# Substitutions in a minibinder against a phage tail assembly protein

The target is a phage tail assembly protein from Ancylobacter, or possibly one domain of it.

Target sequence: MTTITFSRSTTAFGEEVQEVELREPTGAEIRRIGLPFMSLPSGAIDFDMDRVAQYAVLLAKPALTPMAVDKLGGGDLIRLAVGLAPFFGDSTIPPTS

The starting binder has 63 residues: SEEEEEEKIEELKEVIEIYAEVIKEDSEDEGISEEEIKKKVKKMLKEQPGLSEDLIDKALKLT

In silico complex, binder last:
Amino acid sequence: MTTITFSRSTTAFGEEVQEVELREPTGAEIRRIGLPFMSLPSGAIDFDMDRVAQYAVLLAKPALTPMAVDKLGGGDLIRLAVGLAPFFGDSTIPPTS
Amino acid sequence: SEEEEEEKIEELKEVIEIYAEVIKEDSEDEGISEEEIKKKVKKMLKEQPGLSEDLIDKALKLT
């Protein structure tokens, strides 16, 4: 469970929303939507913003709509994307001991 | 107002389409019925705060 706070509110169902909680997606949902990010040859992470938006609509509480996500600025979209990352087991680099 | 309700129903139809696609793919073997898909979507939407069951039912009826 991850809380995302936007820099400014968006609107869904006639209500202002500035903060959502994201539930963890199920394996079935991940198989349908796919990973919201990919590693680039440089080692950088590139987010698939279409998939990020689909996860936001699917997982957010209170509910977001595609329109509500479309109204978010780039910074808030990145906040959503980063908030999703822990759900995908981004522990590929174990702690050094 | 009636106009605000219509906008909410349109927003719900968009969300329903996304939820339904995820459920539809999850049931690859069975050819899940449209009625069963809508029943599962309704269950998911009822967990959301601020969405009345009446609005959910109206939106599902139109999809």

The target's site includes a loop bearing Phe13, helical surfaces around Arg32, Val57 and Leu58, and the stretch from Ala60 to Pro66. All structures and binding outcomes here are computational predictions, and none has been measured. Each trial is compared with the reference, the best design so far, which is initially the starting binder.

## Trial 1: aspartate 26 to glutamate

Asp26, in the binder's first helix, touches target Ala28. Does glutamate here favour or disfavour binding?

It is predicted to do neither, so Asp26 stays. Glu26 keeps the charge and reaches the same alanine, apparently gaining nothing from its extra length.

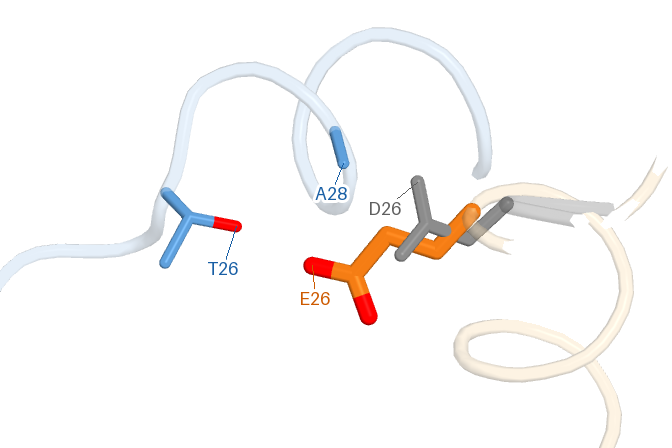
Aspartate 26 to glutamate near target Thr26 and Ala28, with the old side chain gray, the new one orange and target residues blue. In every panel, a dashed line is a polar contact in that particular model; the text counts only contacts that most of the models share.

## Trial 2: leucine 51 to tyrosine

Leu51, in a binder loop, lies against target Phe13. Would tyrosine make the binder better?

Probably not; it looks far worse and is discarded. Tyr51 still meets Phe13, but binder Gln48 loses its hydrogen bonds to the backbone of target Ala60 and Ala63. The bulky ring may displace the loop, outweighing new contacts along the first helix.

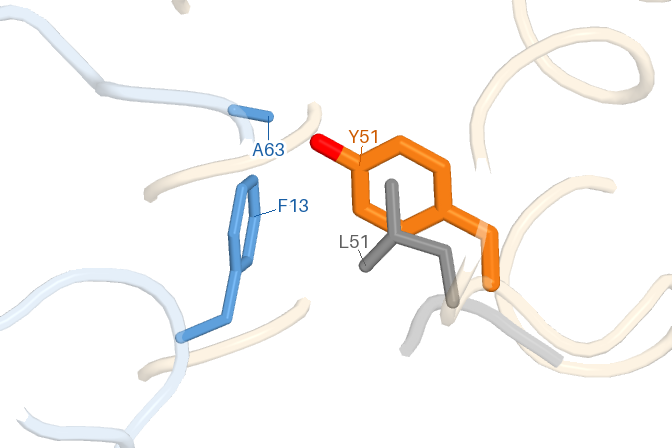
Leucine 51 to tyrosine, with target Phe13 and Ala63.

## Trial 3: glycine 50 to asparagine

Gly50, in the same binder loop, makes no lasting target contact. Does asparagine confer improved recognition?

Yes, predicted recognition improves, and this becomes the reference. Asn50 touches target Pro62 and Ala63 and hydrogen-bonds to the Ala63 backbone. Its small amide probably gives the loop another anchor.

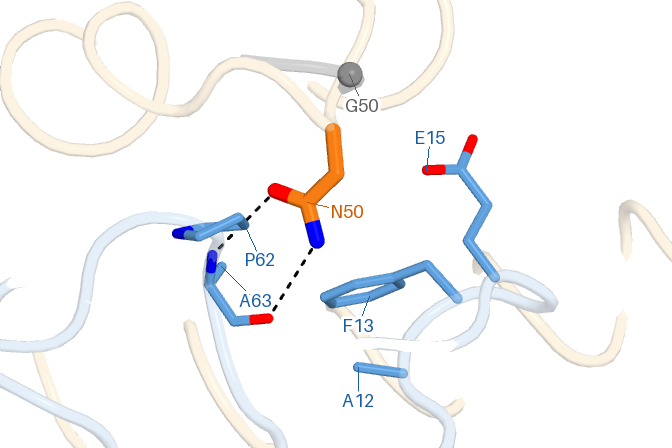
Glycine 50 to asparagine, with target Phe13, Glu15, Pro62 and Ala63.

## Trial 4: proline 49 to isoleucine

The binder's loop residue Pro49 rests against target Lys61 and Pro62. Does the isoleucine variant retain less affinity than the reference?

Yes, it is predicted to retain less, so proline stays. Ile49 meets target Phe13 and Ala63 instead, and binder Gln48 loses its hydrogen bond to Ala63. Proline's rigidity may hold the loop in register.

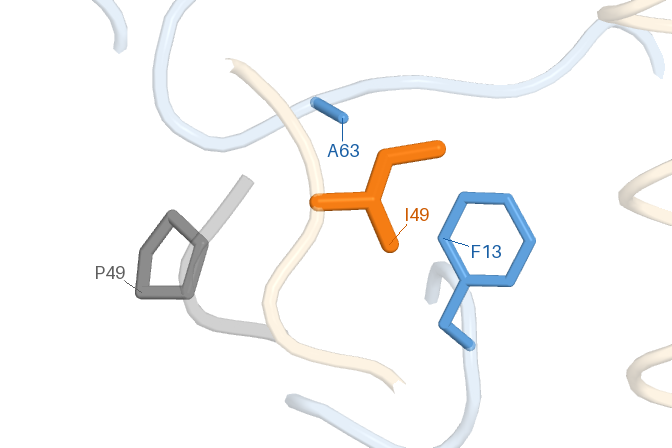
Proline 49 to isoleucine, with the old binder laid onto the new pose beside target Phe13 and Ala63.

## Trial 5: glutamate 47 to lysine

Glu47, in the binder's second helix, only grazes target Lys61. Does lysine favour or disfavour binding?

The prediction is neither, and the reference stands. Lys47 is equally peripheral, which probably explains why reversing the charge matters so little.

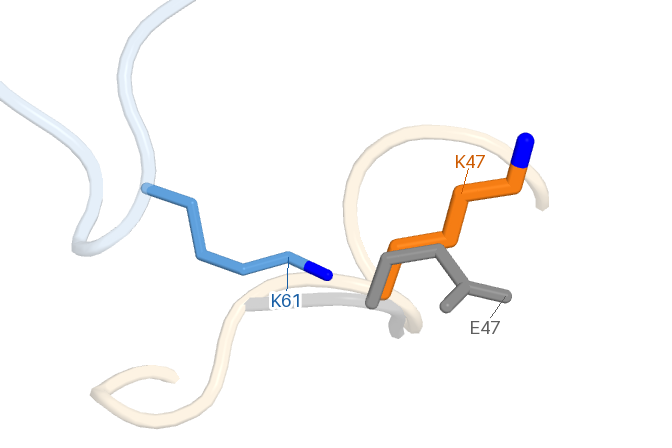
Glutamate 47 to lysine, with target Lys61.

## Trial 6: valine 22 to proline

Val22, in the binder's first helix, contacts target Glu29, Arg32 and Ile33. Would proline make the binder better?

Probably, yes: it is predicted to improve binding and is carried forward. Pro22 keeps Glu29 and Arg32, binder Ile18 gains target Leu58, and binder Glu11 leaves target Phe13. Proline usually disrupts helices, but here a slight bend might seat the helix better; the contacts alone do not settle it.

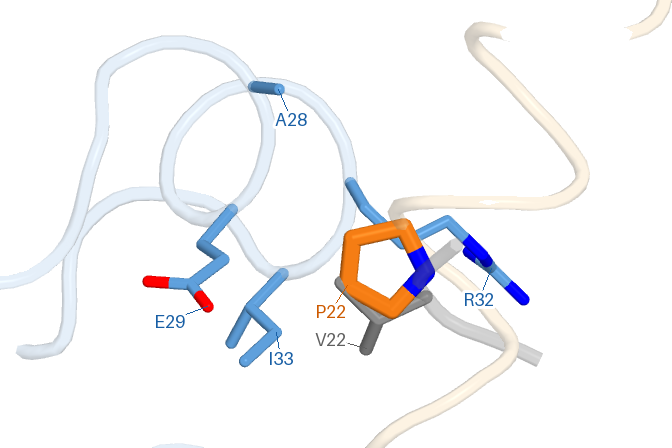
Valine 22 to proline, with target Ala28, Glu29, Arg32 and Ile33.

## Trial 7: leucine 12 to valine

Leu12, in the binder's first helix, leans on target Phe13. Does valine confer improved recognition?

No, modelled recognition worsens, and leucine stays. Val12 still touches Phe13, but being shorter and less suited to helices, it may cover the ring less well.

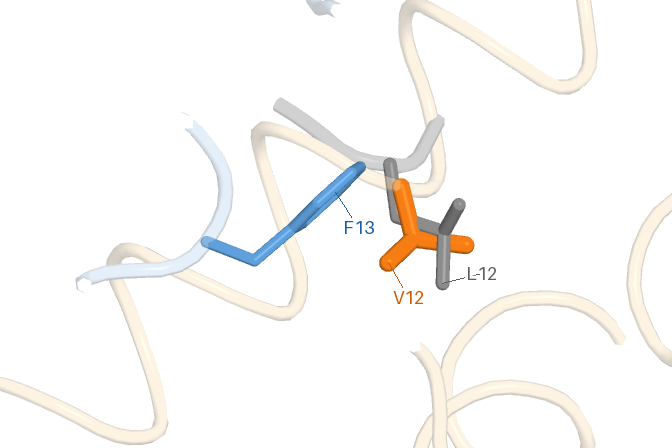
Leucine 12 to valine, with target Phe13.

## Trial 8: glutamate 11 to aspartate

Next door, binder Glu11 touches target Thr65. Does the aspartate variant retain less affinity than the reference?

No, its computed affinity is about the same, and Glu11 remains. Asp11 touches both Thr65 and Phe13, suggesting that either acid fits.

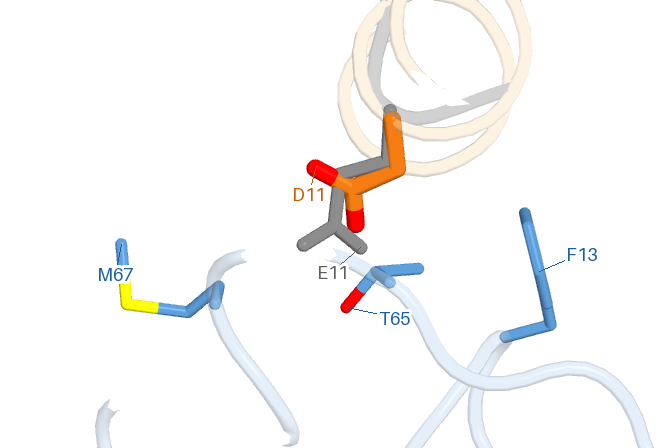
Glutamate 11 to aspartate, with target Phe13, Thr65 and Met67.

## Trial 9: glutamate 25 to isoleucine

Glu25, late in the binder's first helix, lies against target Arg32. Does isoleucine favour or disfavour binding?

Neither, by prediction, so it is not kept. Ile25 also lies against Arg32, implying that a negative charge is dispensable here.

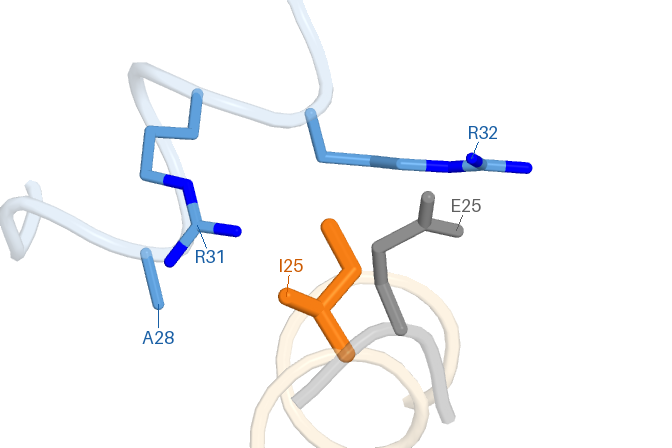
Glutamate 25 to isoleucine, with target Ala28, Arg31 and Arg32.

## Trial 10: glutamate 25 to aspartate

Binder Glu25 contacts target Arg32 without forming a salt bridge. Would aspartate make the binder better?

Probably not; it looks unchanged, and the reference stands. Asp25 does form a salt bridge with Arg32, but if the pair is exposed to water, it may contribute little.

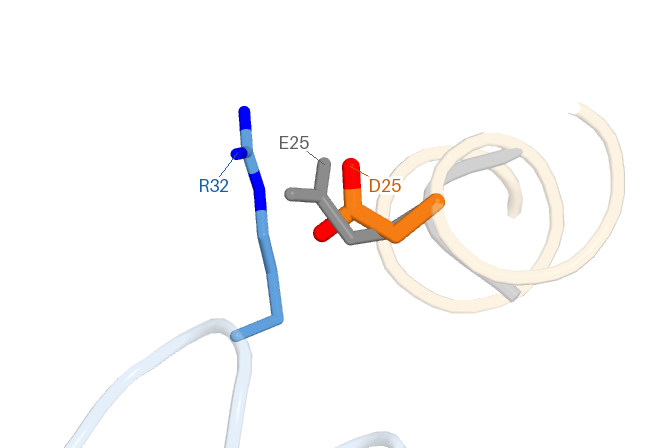
Glutamate 25 to aspartate, with target Arg32.

## Trial 11: lysine 8 to leucine, glutamate 11 to asparagine, asparagine 50 to tryptophan

In the binder's first helix, Lys8 touches target Phe13 and Glu11 touches target Thr65, while the loop's Asn50 bonds to target Ala63. Do these substitutions together confer improved recognition?

No, predicted recognition is far worse, and all are dropped. Leu8 and Asn11 keep those partners, with Asn11 adding Phe13. Trp50 loses the backbone hydrogen bond and lies against target Glu15, Val17 and Pro62. That lost anchor is a plausible cause, though no substitution is isolated.

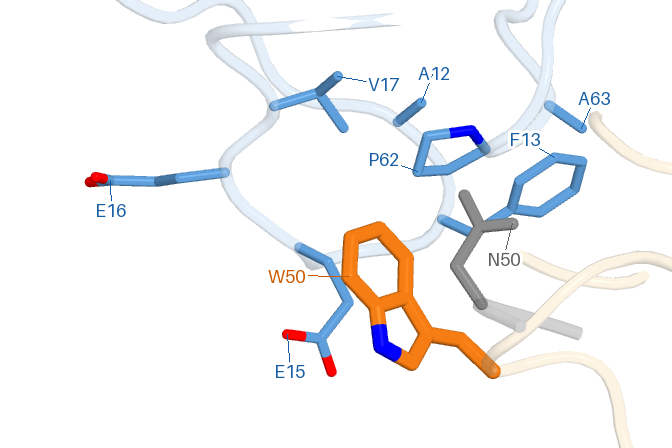
Asparagine 50 to tryptophan, with target Phe13, Glu15, Val17, Pro62 and Ala63.

## Trial 12: leucine 51 to phenylalanine

Binder Leu51 still sits against target Phe13. Does the phenylalanine variant retain less affinity than the reference?

Yes, it is expected to retain less, so leucine stays. Phe51 touches Phe13 and Ala63, but binder Glu14, Val15 and Asn50 lose target Pro66, Val57 and Pro62, respectively. As with tyrosine, an aromatic ring seems too bulky to fit without shifting other contacts.

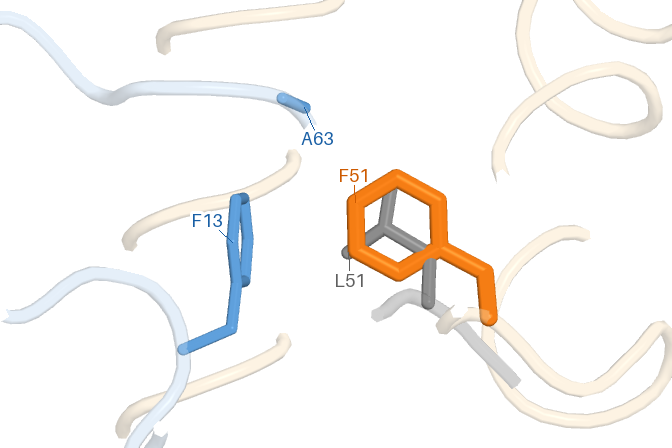
Leucine 51 to phenylalanine, with target Phe13 and Ala63.

## Trial 13: lysine 8 to asparagine, glutamate 28 to lysine, threonine 63 to serine

Binder Lys8 touches target Phe13, whereas Glu28, in the same helix, and the terminal Thr63 make no persistent target contact. Does this combination favour or disfavour binding?

It is predicted to favour binding, and all three enter the reference. Asn8 keeps Phe13, Lys28 and Ser63 remain off the interface, and binder Asp26 regains target Ala28. These contacts do not clearly explain the gain, and no single substitution can be credited.

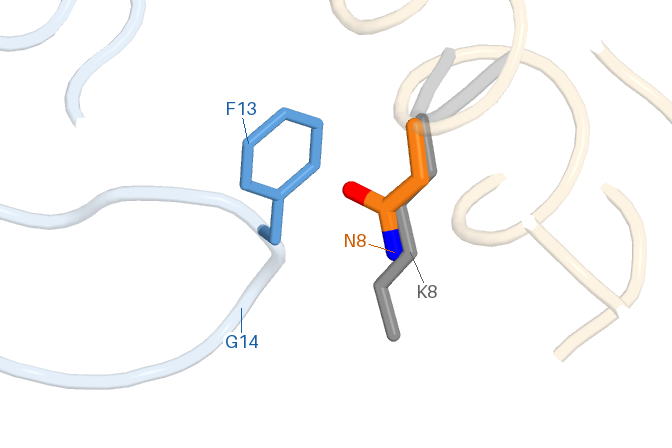
Lysine 8 to asparagine, with target Phe13 and Gly14.

## Trial 14: tyrosine 19 to histidine

Tyr19, in the binder's first helix, rests on target Leu58. Would histidine make the binder better?

Probably not; the model looks worse, and tyrosine stays. His19 still reaches Leu58, but its smaller, more polar ring probably suits that hydrophobic surface less well.

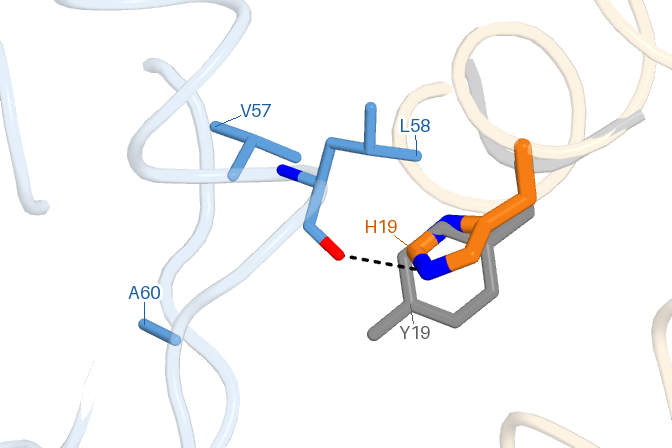
Tyrosine 19 to histidine, with target Val57, Leu58 and Ala60.

## Trial 15: isoleucine 18 to serine, glutamate 25 to aspartate, leucine 51 to aspartate

In the binder's first helix, Ile18 covers target Val57 and Leu58, and Glu25 now just brushes target Arg32. The loop's Leu51 meets target Phe13. Do these substitutions confer improved recognition?

No, computed recognition is far worse, and they are discarded. The variant cannot be placed reliably on the target, so its contacts are unknown. Asp25 alone was neutral earlier, which casts suspicion on the two lost hydrophobic side chains without separating their effects.

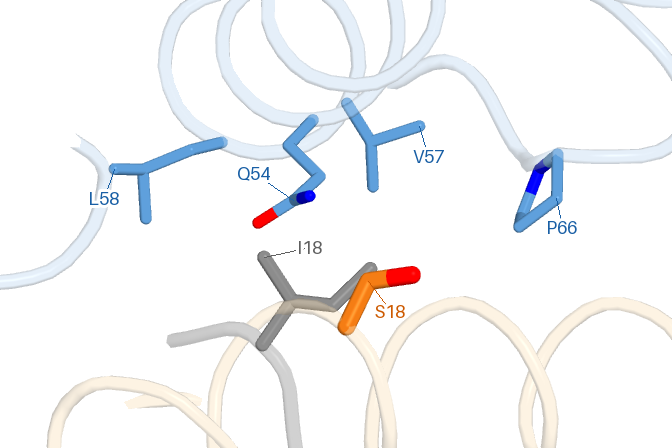
Isoleucine 18 to serine, with target Gln54, Val57, Leu58 and Pro66.

## Trial 16: glutamate 21 to glycine

Glu21, in the binder's first helix, forms a salt bridge with target Arg32. Does the glycine variant retain less affinity than the reference?

No, predicted affinity is about the same, and Glu21 remains. Gly21 loses the bridge and hardly reaches Arg32, again suggesting that charge pairing here adds little.

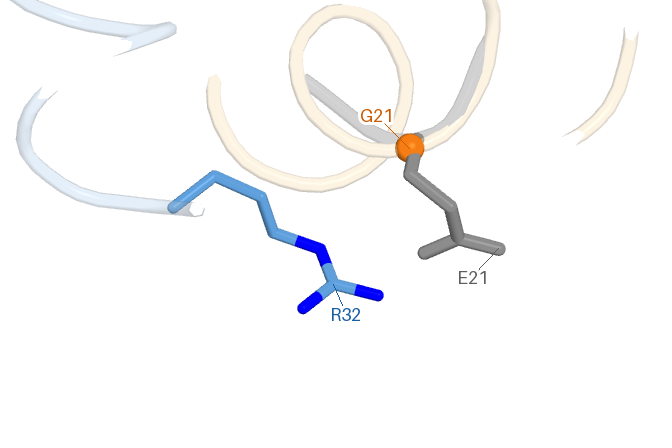
Glutamate 21 to glycine, with target Arg32.

## The final design

The best design comes from trial 13 and carries Asn8, Pro22, Lys28, Asn50 and Ser63. It is predicted to bind far better than the starting binder, with a confidently modelled interface.

Final sequence: SEEEEEENIEELKEVIEIYAEPIKEDSKDEGISEEEIKKKVKKMLKEQPNLSEDLIDKALKLS

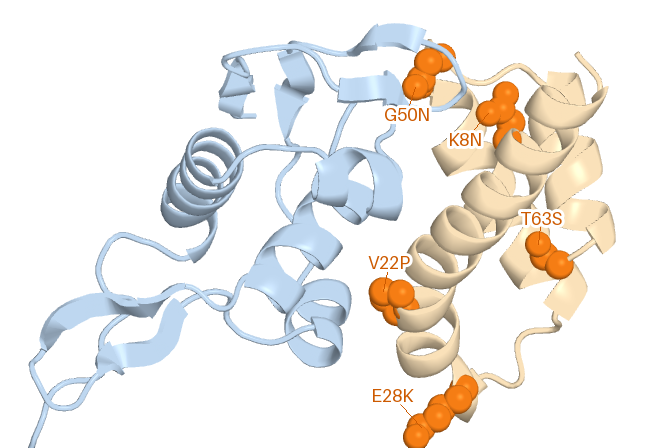
The final complex, with the target pale blue, the binder pale orange and side chains that differ from the start as orange spheres.

## What this target wants

The predictions favour leucine at binder positions 12 and 51, against target Phe13, and nonpolar cover for target Val57 and Leu58 from binder Val15, Ile18 and Tyr19. In the binder's loop, they favour the amides of Gln48 and Asn50 bonding to the target backbone, with a rigid Pro49 between them. Proline is also preferred to valine at binder position 22, beside target Glu29 and Arg32.

Binder positions 11, 21, 25, 26 and 47 tolerate the single substitutions tried, and salt bridges to target Arg32 appear optional. The predictions argue against aromatic rings at binder position 51, valine at 12, histidine at 19 and isoleucine at 49. Less certainly, since these came only in combinations, they disfavour tryptophan at 50 and polar replacements for Ile18 and Leu51.